# Nanobody mutations against a PaaI family thioesterase

The target is a PaaI family thioesterase: MPNIEKLKQFFAKDLFALSLGIEIVDIKEHQATCELILKETHYNAGGSVQGGVLFTLGDFAFAVASNSAGFLTVSLNNTISYFSPPKGNKLTATATRLNSTKRTCIYEVSLLDTYDTLVAKMTVTGYIKDIPLDVV

The starting nanobody, numbered sequentially along its chain: EVQLVESGGGLVQAGGSLRLSCAASGSISSVQEIGWYRQAPGKQRVVVASIDKDGDIGYSNSVKGRFTISRDNAKNTVYLQMNSLKPEDTAVYYCWLKRLRGRWYWGQGTQVTVSS

Folding the sequences together gives this model.
């Protein structure tokens, strides 16, 4: 079983994600939920949430979910589709494993706005390195 | 640049009603989103209801069916009609406005207390 406090300590070293304000709020077997409270700095010049903010939130949720199994796991491919502008000031990303082999995994990430509207979706292919992580 | 002033809070018994008003110092007709958030003691500030620039309304699940958001663009005012109030609705209620380019404005808040 993954230890959420050890994972928070491990991912606290991700200064880029920390600078955006991304937080881990739940971890289950092969699943993680992360949140982001939007700030003015998250918006593009046109007044919409920066697509990169949604991408980073989703990629971070993937990283938490996949690395929680205890082996260093990195992204090989990320595909994101943006469906609609988020409303409110909270984004929630839930990464769930769809399939795994010894060295690869495939995750789906759902991104919801404050009203639980699906505003974006990612598919992530990960590579599982034979490198243990201290998350237990 | 924009000031928001809430009014209408107070103490009310469970099952009662209150109407909150938020007066804006500038036009609200062109905003990206305007609405209400609340913060209960020891909790994070969370959304209650909002209206976007296209007139689409969102409600949090905890207030849907009991609260109604509306606005009067001529008066630069947004309202929150709160019916069937519960003790769990006790919070400071904040008016919130989001403008183009992501600039946000908050009011000072108005206390709503619902006694059992």
């Amino acid at each position: 079983m993954p230890n959420i406090e050890k994972l928070k300590q491990f991912f606290a070293k991700d200064l880029f994600a920390l600078s955006l304000g991304i937080e881990i709020v739940d971890i289950k077997e092969h699943q993680a939920t992360c949140e982001l409270i939007l700030k003015e700095t998250h918006y593009n010049a046109g007044g919409s949430v920066q697509g990169g903010v949604l991408f980073t939130l989703g990629d971070f949720a993937f990283a938490v979910a996949s690395n929680s199994a205890g082996f260093l796991t990195v992204s090989l491919n990320n595909t994101i589709s943006y469906f609609s502008p988020p409303k409110g000031n909270k984004l929630t990303a839930t990464a769930t494993r769809l399939n795994s082999t010894k060295r690869t995994c495939i995750y789906e990430v759902s991104l919801l706005d404050t009203y639980d509207t699906l505003v974006a979706k990612m598919t992530v292919t990960g590579y599982i390195k034979d490198i243990p992580l201290d998350v237990v | 640049e924009v000031q928001l002033v809430e009014s209408g809070g107070g103490l009310v018994q469970a099952g009662g009603s209150l109407r909150l008003s938020c007066a804006a110092s500038g036009s609200i007709s062109s905003v990206q989103e305007i609405g209400w958030y609340r913060q209960a003691p020891g909790k994070q500030r969370v959304v209650v209801a909002s209206i976007d620039k296209d007139g689409d309304i969102g409600y949090s699940n905890s207030v849907k069916g009991r609260f109604t958001i509306s606005r009067d663009n001529a008066k630069n005012t947004v309202y929150l009609q709160m019916n069937s109030l519960k003790p769990e609705d006790t919070a400071v209620y904040y008016c919130w406005l989001k403008r183009l380019r992501g600039r946000w404005y908050w009011g000072q808040g108005t206390q709503v207390t619902v006694s059992s």

Every structure and change in binding here is computed by a model that evaluates predicted interfaces, not measured.

## Glycine 58 to valine

Q: The binder's Gly58, in CDR2, only grazes target Tyr115. What does valine do here?

A: The candidate scores below the starting design, which remains the reference. No reliable pose emerges, so contacts cannot explain why.

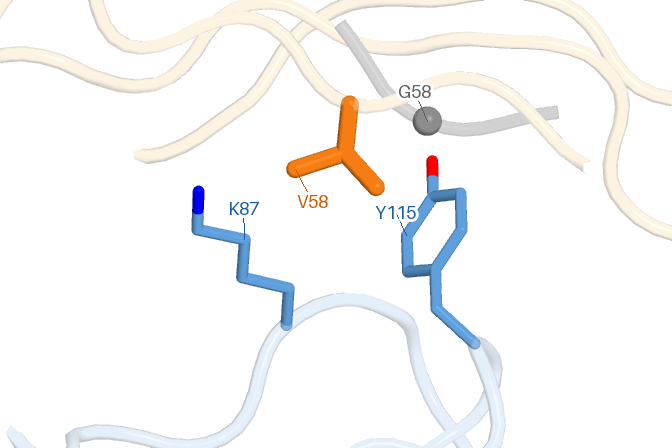
Glycine 58 to valine beside target Lys87 and Tyr115, with the old residue gray, the new orange and the target blue. Each close-up shows one of several predicted models, with close polar atoms joined by dashes; the text counts only contacts that most of the models share.

## Lysine 98 to arginine, arginine 101 to serine, arginine 103 to lysine

Q: In CDR3, Lys98 packs against target Tyr43 and hydrogen-bonds to it and the Gly88 backbone. Binder Arg101 brushes target Ala45 and Gly47, while Arg103 rests on target Glu40. How do these mutations fare together?

A: The modelled interface improves greatly, making this the reference. Arg98 keeps its Tyr43 contacts but moves its backbone bond to Gly47, Ser101 grazes Glu40, and Lys103 rests against it. Binder Leu100 gains packing on target Gly46, while binder Asp52 loses packing and Trp104 shifts its own. Arginine's reach may suit position 98, but no mutation is isolated.

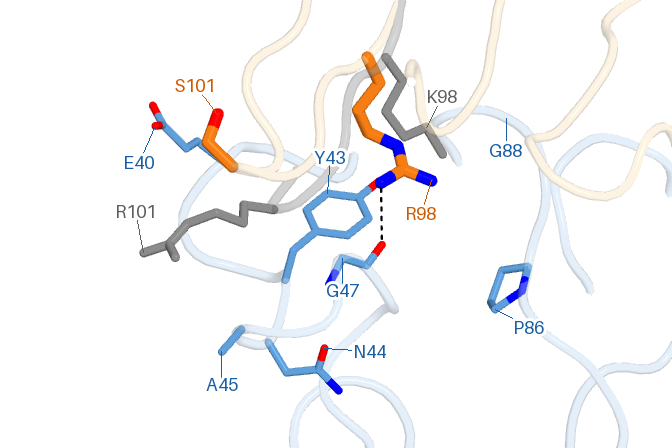
Lysine 98 to arginine and arginine 101 to serine, near target Glu40, Tyr43 and Gly47.

## Tryptophan 104 to glutamine

Q: Binder Trp104 lies against target Gly88 and Asn89. What if a smaller, polar glutamine replaces it?

A: This is expected to be a stronger binder and becomes the reference. Gln104 hydrogen-bonds to the target's Leu38 backbone and binder Trp96 settles on Gly88, though binder Leu100 loses its packing. An amide that satisfies exposed backbone may be worth more here than bulk.

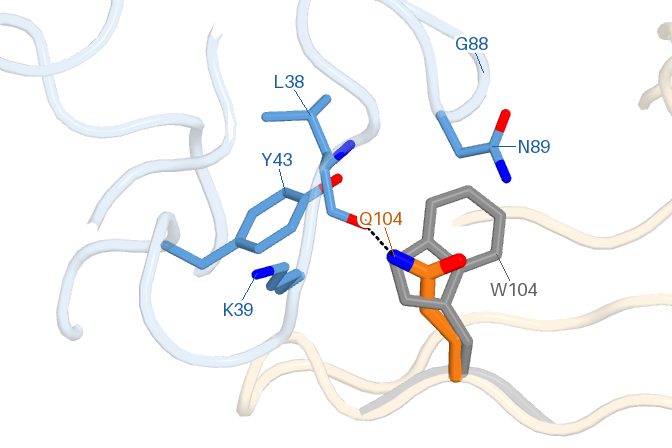
Tryptophan 104 to glutamine, with target Leu38, Gly88 and Asn89.

## Glutamate 33 to aspartate, leucine 100 to isoleucine, lysine 103 to glycine

Q: In CDR1, Glu33 presses on target Lys87 and bonds to the Gly88 backbone. Binder Leu100 skims the target's Asn44–Gly47 loop, and Lys103 meets target Glu40. What follows from changing all three?

A: The candidate scores far below the reference and cannot be placed confidently. Shortening residues 33 and 103 may cost their contacts, but the effects cannot be separated.

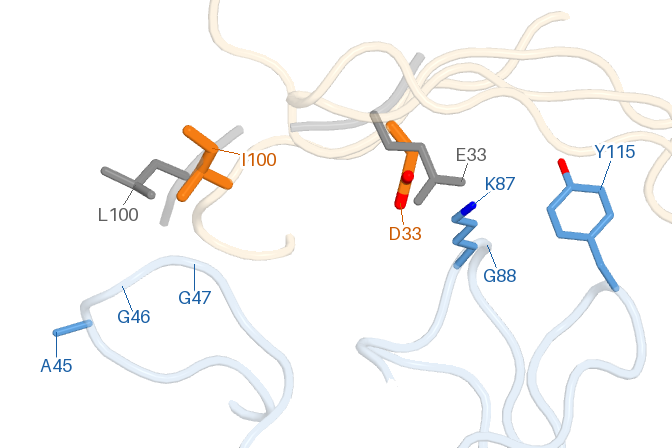
Glutamate 33 to aspartate and leucine 100 to isoleucine, near target Gly46, Lys87 and Gly88.

## Glycine 58 to aspartate

Q: Binder Gly58 now hydrogen-bonds through its backbone to target Tyr115. What does an acidic side chain change?

A: The modelled interface improves, and Asp58 joins the reference. It keeps that bond, packs against target Lys87 and Tyr115, and forms a salt bridge with Lys87. The charge pairing probably outweighs binder Arg98's lost hydrogen bond to target Tyr43.

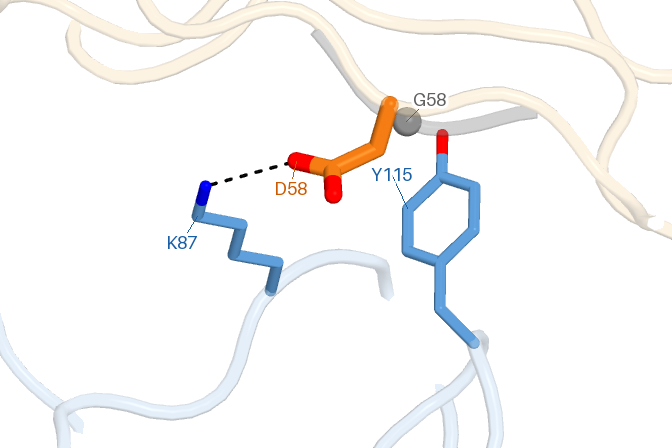
Glycine 58 to aspartate, with target Lys87 and Tyr115.

## Lysine 103 to tyrosine

Q: Binder Lys103 leans on target Glu40. How does an aromatic ring compare?

A: A much weaker binder is expected, with no trustworthy pose. A flexible, positive side chain plausibly suits this acidic neighbour better.

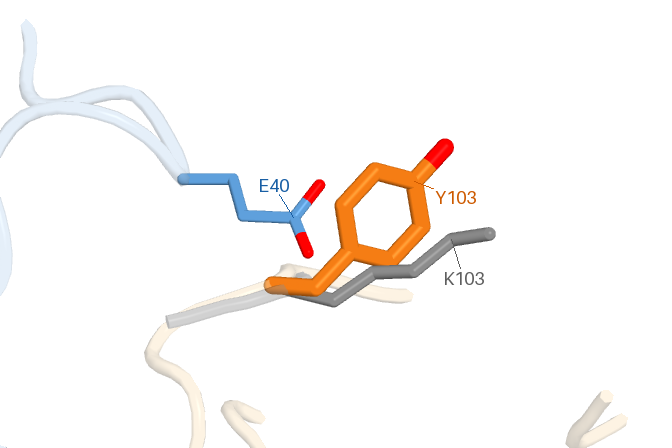
Lysine 103 to tyrosine, laid onto the earlier design's pose beside target Glu40.

## Glutamate 33 to tyrosine, aspartate 58 to glutamate, glycine 102 to histidine

Q: Binder Glu33 and Asp58 both engage target Lys87, while Gly102 lightly touches target Lys39, Glu40 and Tyr43. What happens when all three grow?

A: The result scores far below the reference, and its pose is uncertain. Disturbing the acids around Lys87 may contribute, as may crowding at 102.

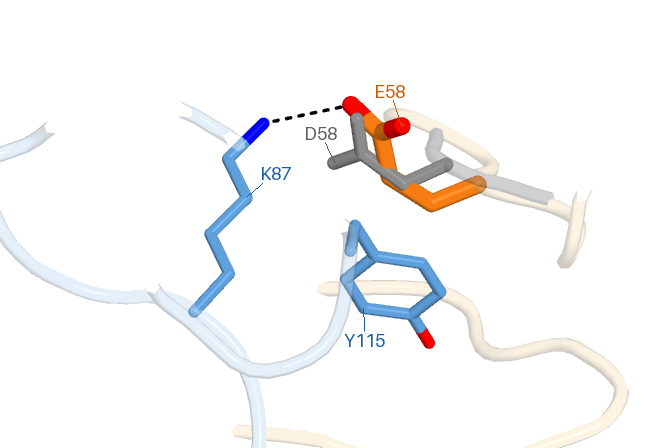
Aspartate 58 to glutamate, beside target Lys87 and Tyr115.

## Serine 101 to phenylalanine

Q: Binder Ser101 scarcely reaches target Glu40 and Tyr43. What does phenylalanine bring?

A: The modelled interface deteriorates. Phe101 packs against target Ala45, but binder Arg98 loses its backbone partner, and Asp58 and Leu100 lose packing. Accommodating the ring seems to unsettle existing contacts.

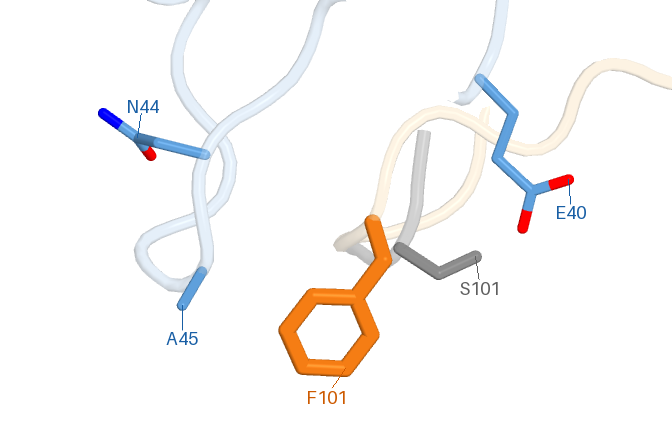
Serine 101 to phenylalanine, with target Glu40, Asn44 and Ala45.

## Glutamine 32 to tyrosine, tyrosine 59 to leucine, glycine 102 to tryptophan

Q: These binder residues make only glancing contact: Gln32 with target Gly46 and Gly47, Tyr59 with Tyr115, and Gly102 around Glu40. How does the combination do?

A: It scores far below the reference. Tyr32 bonds to target Ser48, Leu59 stays peripheral, and Trp102 packs broadly and bonds to the target's Asn44 backbone. However, binder Asp58 loses its backbone bond, and Leu100 and Lys103 their packing, losses that may outweigh the gains.

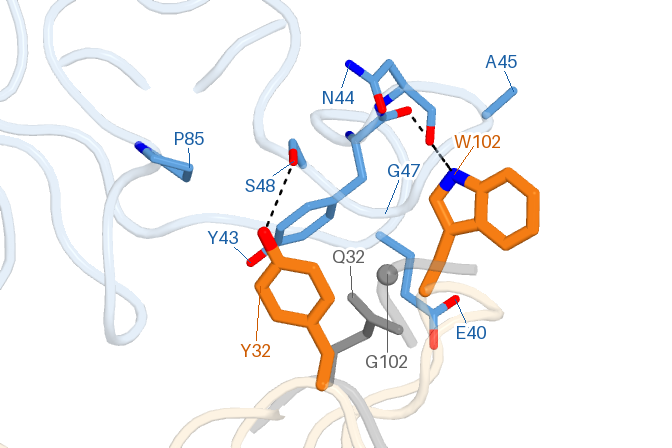
Glycine 102 to tryptophan and glutamine 32 to tyrosine, near target Glu40, Asn44 and Ser48.

## Glycine 102 to phenylalanine

Q: Binder Gly102 skims target Lys39, Glu40 and Tyr43. What if it alone changes, to phenylalanine?

A: The modelled interface deteriorates sharply. Phe102 covers target Glu40, Tyr43 and Gly47, while binder Arg98 switches hydrogen-bond partners and Leu100 loses its packing. The loop may need glycine's small size or flexibility.

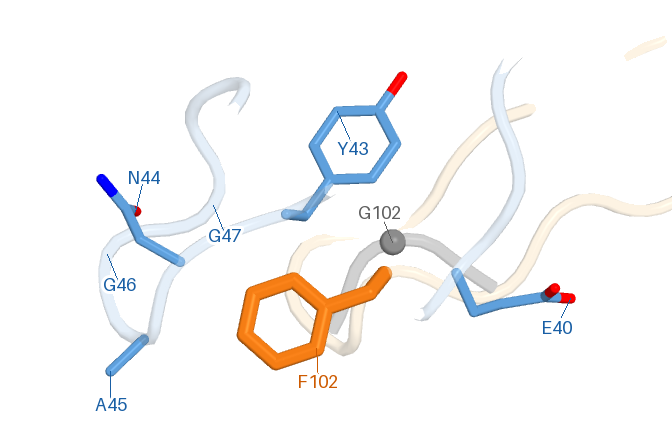
Glycine 102 to phenylalanine, with target Glu40, Tyr43 and Gly47.

## Serine 50 to phenylalanine

Q: In CDR2, Ser50 hydrogen-bonds to target Tyr115 through both side chain and backbone. How does a ring fare there?

A: Predicted binding is much weaker. Phe50 packs against target Gly88 and Tyr115 but keeps only the backbone bond, and binder Asp58 loses its own bond to Tyr115. A small hydroxyl probably fits this spot better.

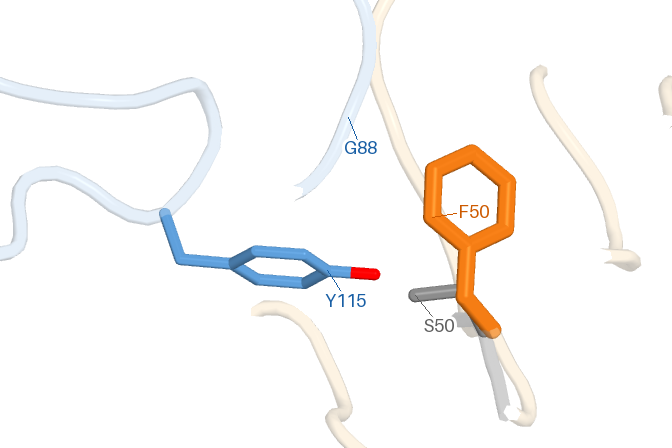
Serine 50 to phenylalanine, beside target Gly88 and Tyr115.

## Aspartate 58 to valine, serine 101 to arginine, glutamine 104 to leucine

Q: Binder Asp58 pairs with target Lys87, Ser101 grazes target Glu40, and Gln104 bonds to target Leu38. Where do these mutations lead?

A: The candidate lands far below the reference, despite new contacts elsewhere. Val58 still packs but loses the salt bridge and backbone bond, Arg101 stays marginal, and Leu104 merely brushes target Asn89. The missing polar interactions are a likely cause.

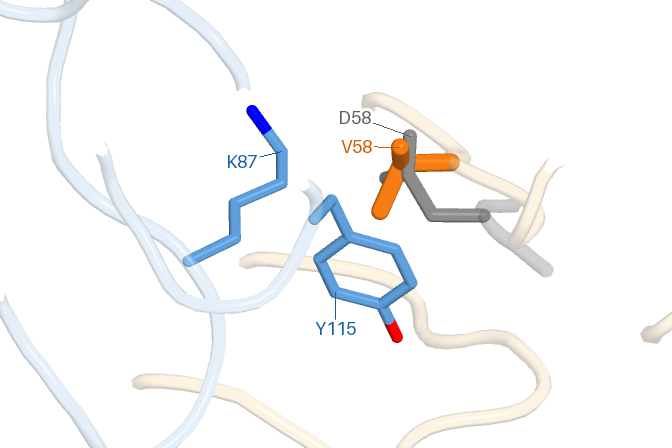
Aspartate 58 to valine, with target Lys87 and Tyr115.

## Glycine 102 to tryptophan

Q: Binder Gly102 sits at the edge of target Lys39, Glu40 and Tyr43. What does tryptophan do by itself?

A: It is expected to give a much weaker binder. Trp102 lies on target Tyr43 and Gly47, while binder Asp58 and Leu100 lose contacts. As with phenylalanine, bulk here appears to disturb the wider fit.

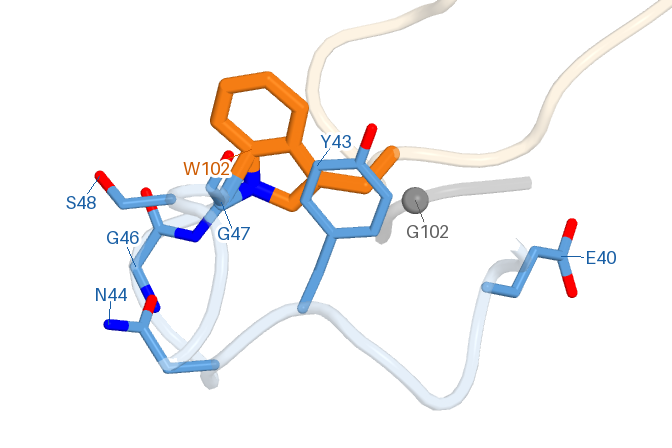
Glycine 102 to tryptophan, near target Glu40, Tyr43 and Gly47.

## Leucine 100 to phenylalanine

Q: Binder Leu100 rests on target Gly46. What difference does a larger hydrophobic group make?

A: The candidate scores about level with the reference, so leucine stays. Phe100 spreads over target Ala45 to Gly47 and binder Ser101 bonds to target Glu40, but binder Arg98 loses its Gly47 bond. Gains and losses may cancel.

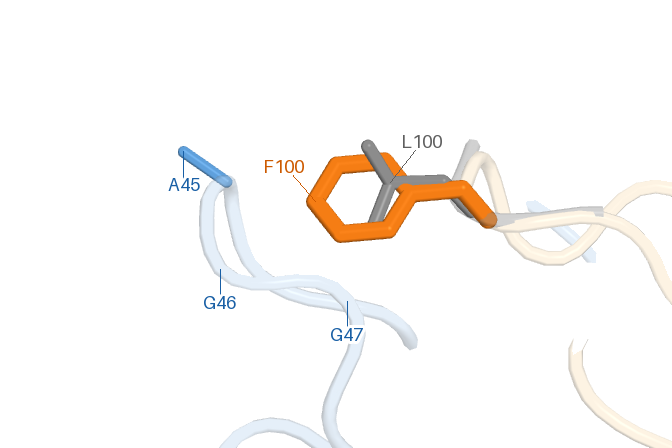
Leucine 100 to phenylalanine, with target Ala45, Gly46 and Gly47.

## Arginine 98 to valine

Q: Binder Arg98 lies along target Tyr43 and bonds to the Gly47 backbone. What comes of a short, branched replacement?

A: The modelled interface deteriorates greatly. Val98 still meets Tyr43, but the hydrogen bond disappears, as does binder Leu100's packing. This position probably needs length and a hydrogen-bond donor.

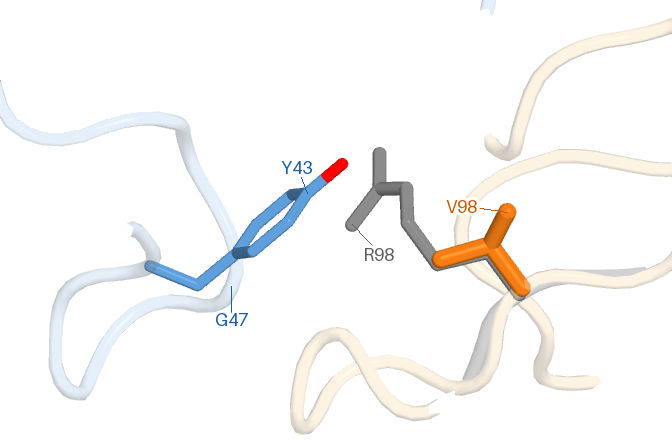
Arginine 98 to valine, beside target Tyr43 and Gly47.

## Leucine 100 to tyrosine, lysine 103 to asparagine, glutamine 104 to methionine

Q: These binder residues contact target Gly46, Glu40 and the Leu38 backbone, respectively. How do their replacements compare?

A: Together they score far below the reference. Tyr100 keeps Gly46, Asn103 hardly reaches Glu40, and Met104 trades the Leu38 bond for packing and a backbone bond to Glu40. Losing the charge at 103 or the amide at 104 could be responsible.

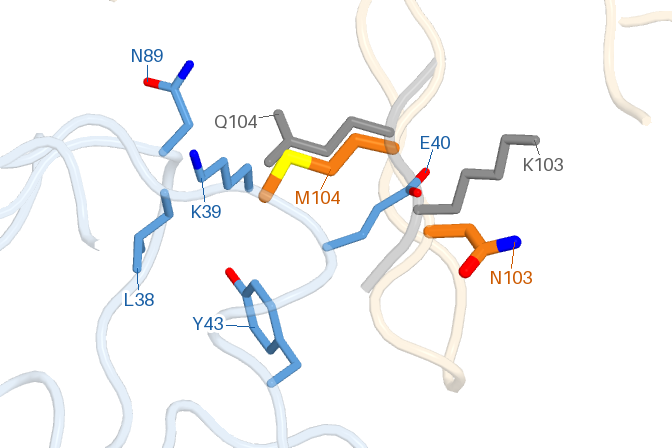
Glutamine 104 to methionine and lysine 103 to asparagine, near target Leu38, Glu40 and Tyr43.

## What this target wants from a binder

The best design carries Asp58, Arg98, Ser101, Lys103 and Gln104, and scores far above the start with a confidently predicted interface: EVQLVESGGGLVQAGGSLRLSCAASGSISSVQEIGWYRQAPGKQRVVVASIDKDGDIDYSNSVKGRFTISRDNAKNTVYLQMNSLKPEDTAVYYCWLRRLSGKQYWGQGTQVTVSS

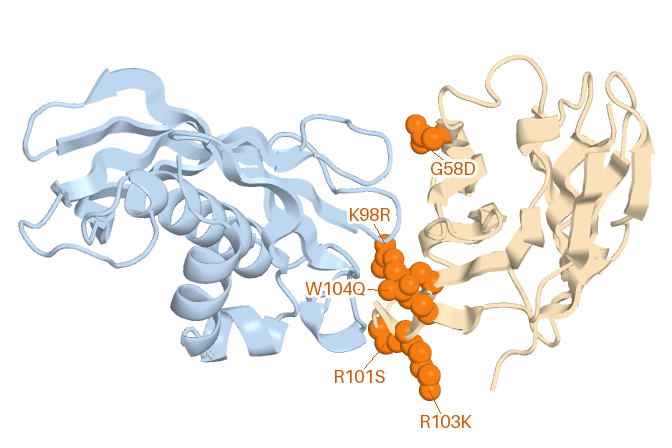
The final complex, target pale blue and binder pale orange, with side chains that differ from the start as orange spheres.

Around target Lys87, the predictions favor the binder acids Glu33, Asp52 and Asp58. Target Tyr115 takes a small hydroxyl at binder position 50 and packing from framework Val47, while binder Tyr37 and Trp96 meet target Asn89 and Gly88.

In CDR3, they favor a long donor at 98 for target Tyr43 and Gly47, leucine or phenylalanine at 100 over target Gly46, a positive residue at 103 beside target Glu40, and glutamine at 104 for the target's Leu38 backbone.

They disfavor aromatic rings at binder positions 50, 101, 102 and 103, and valine at 58 or 98. Position 102 is best left as glycine, and added packing seldom appears to repay the loss of established polar contacts.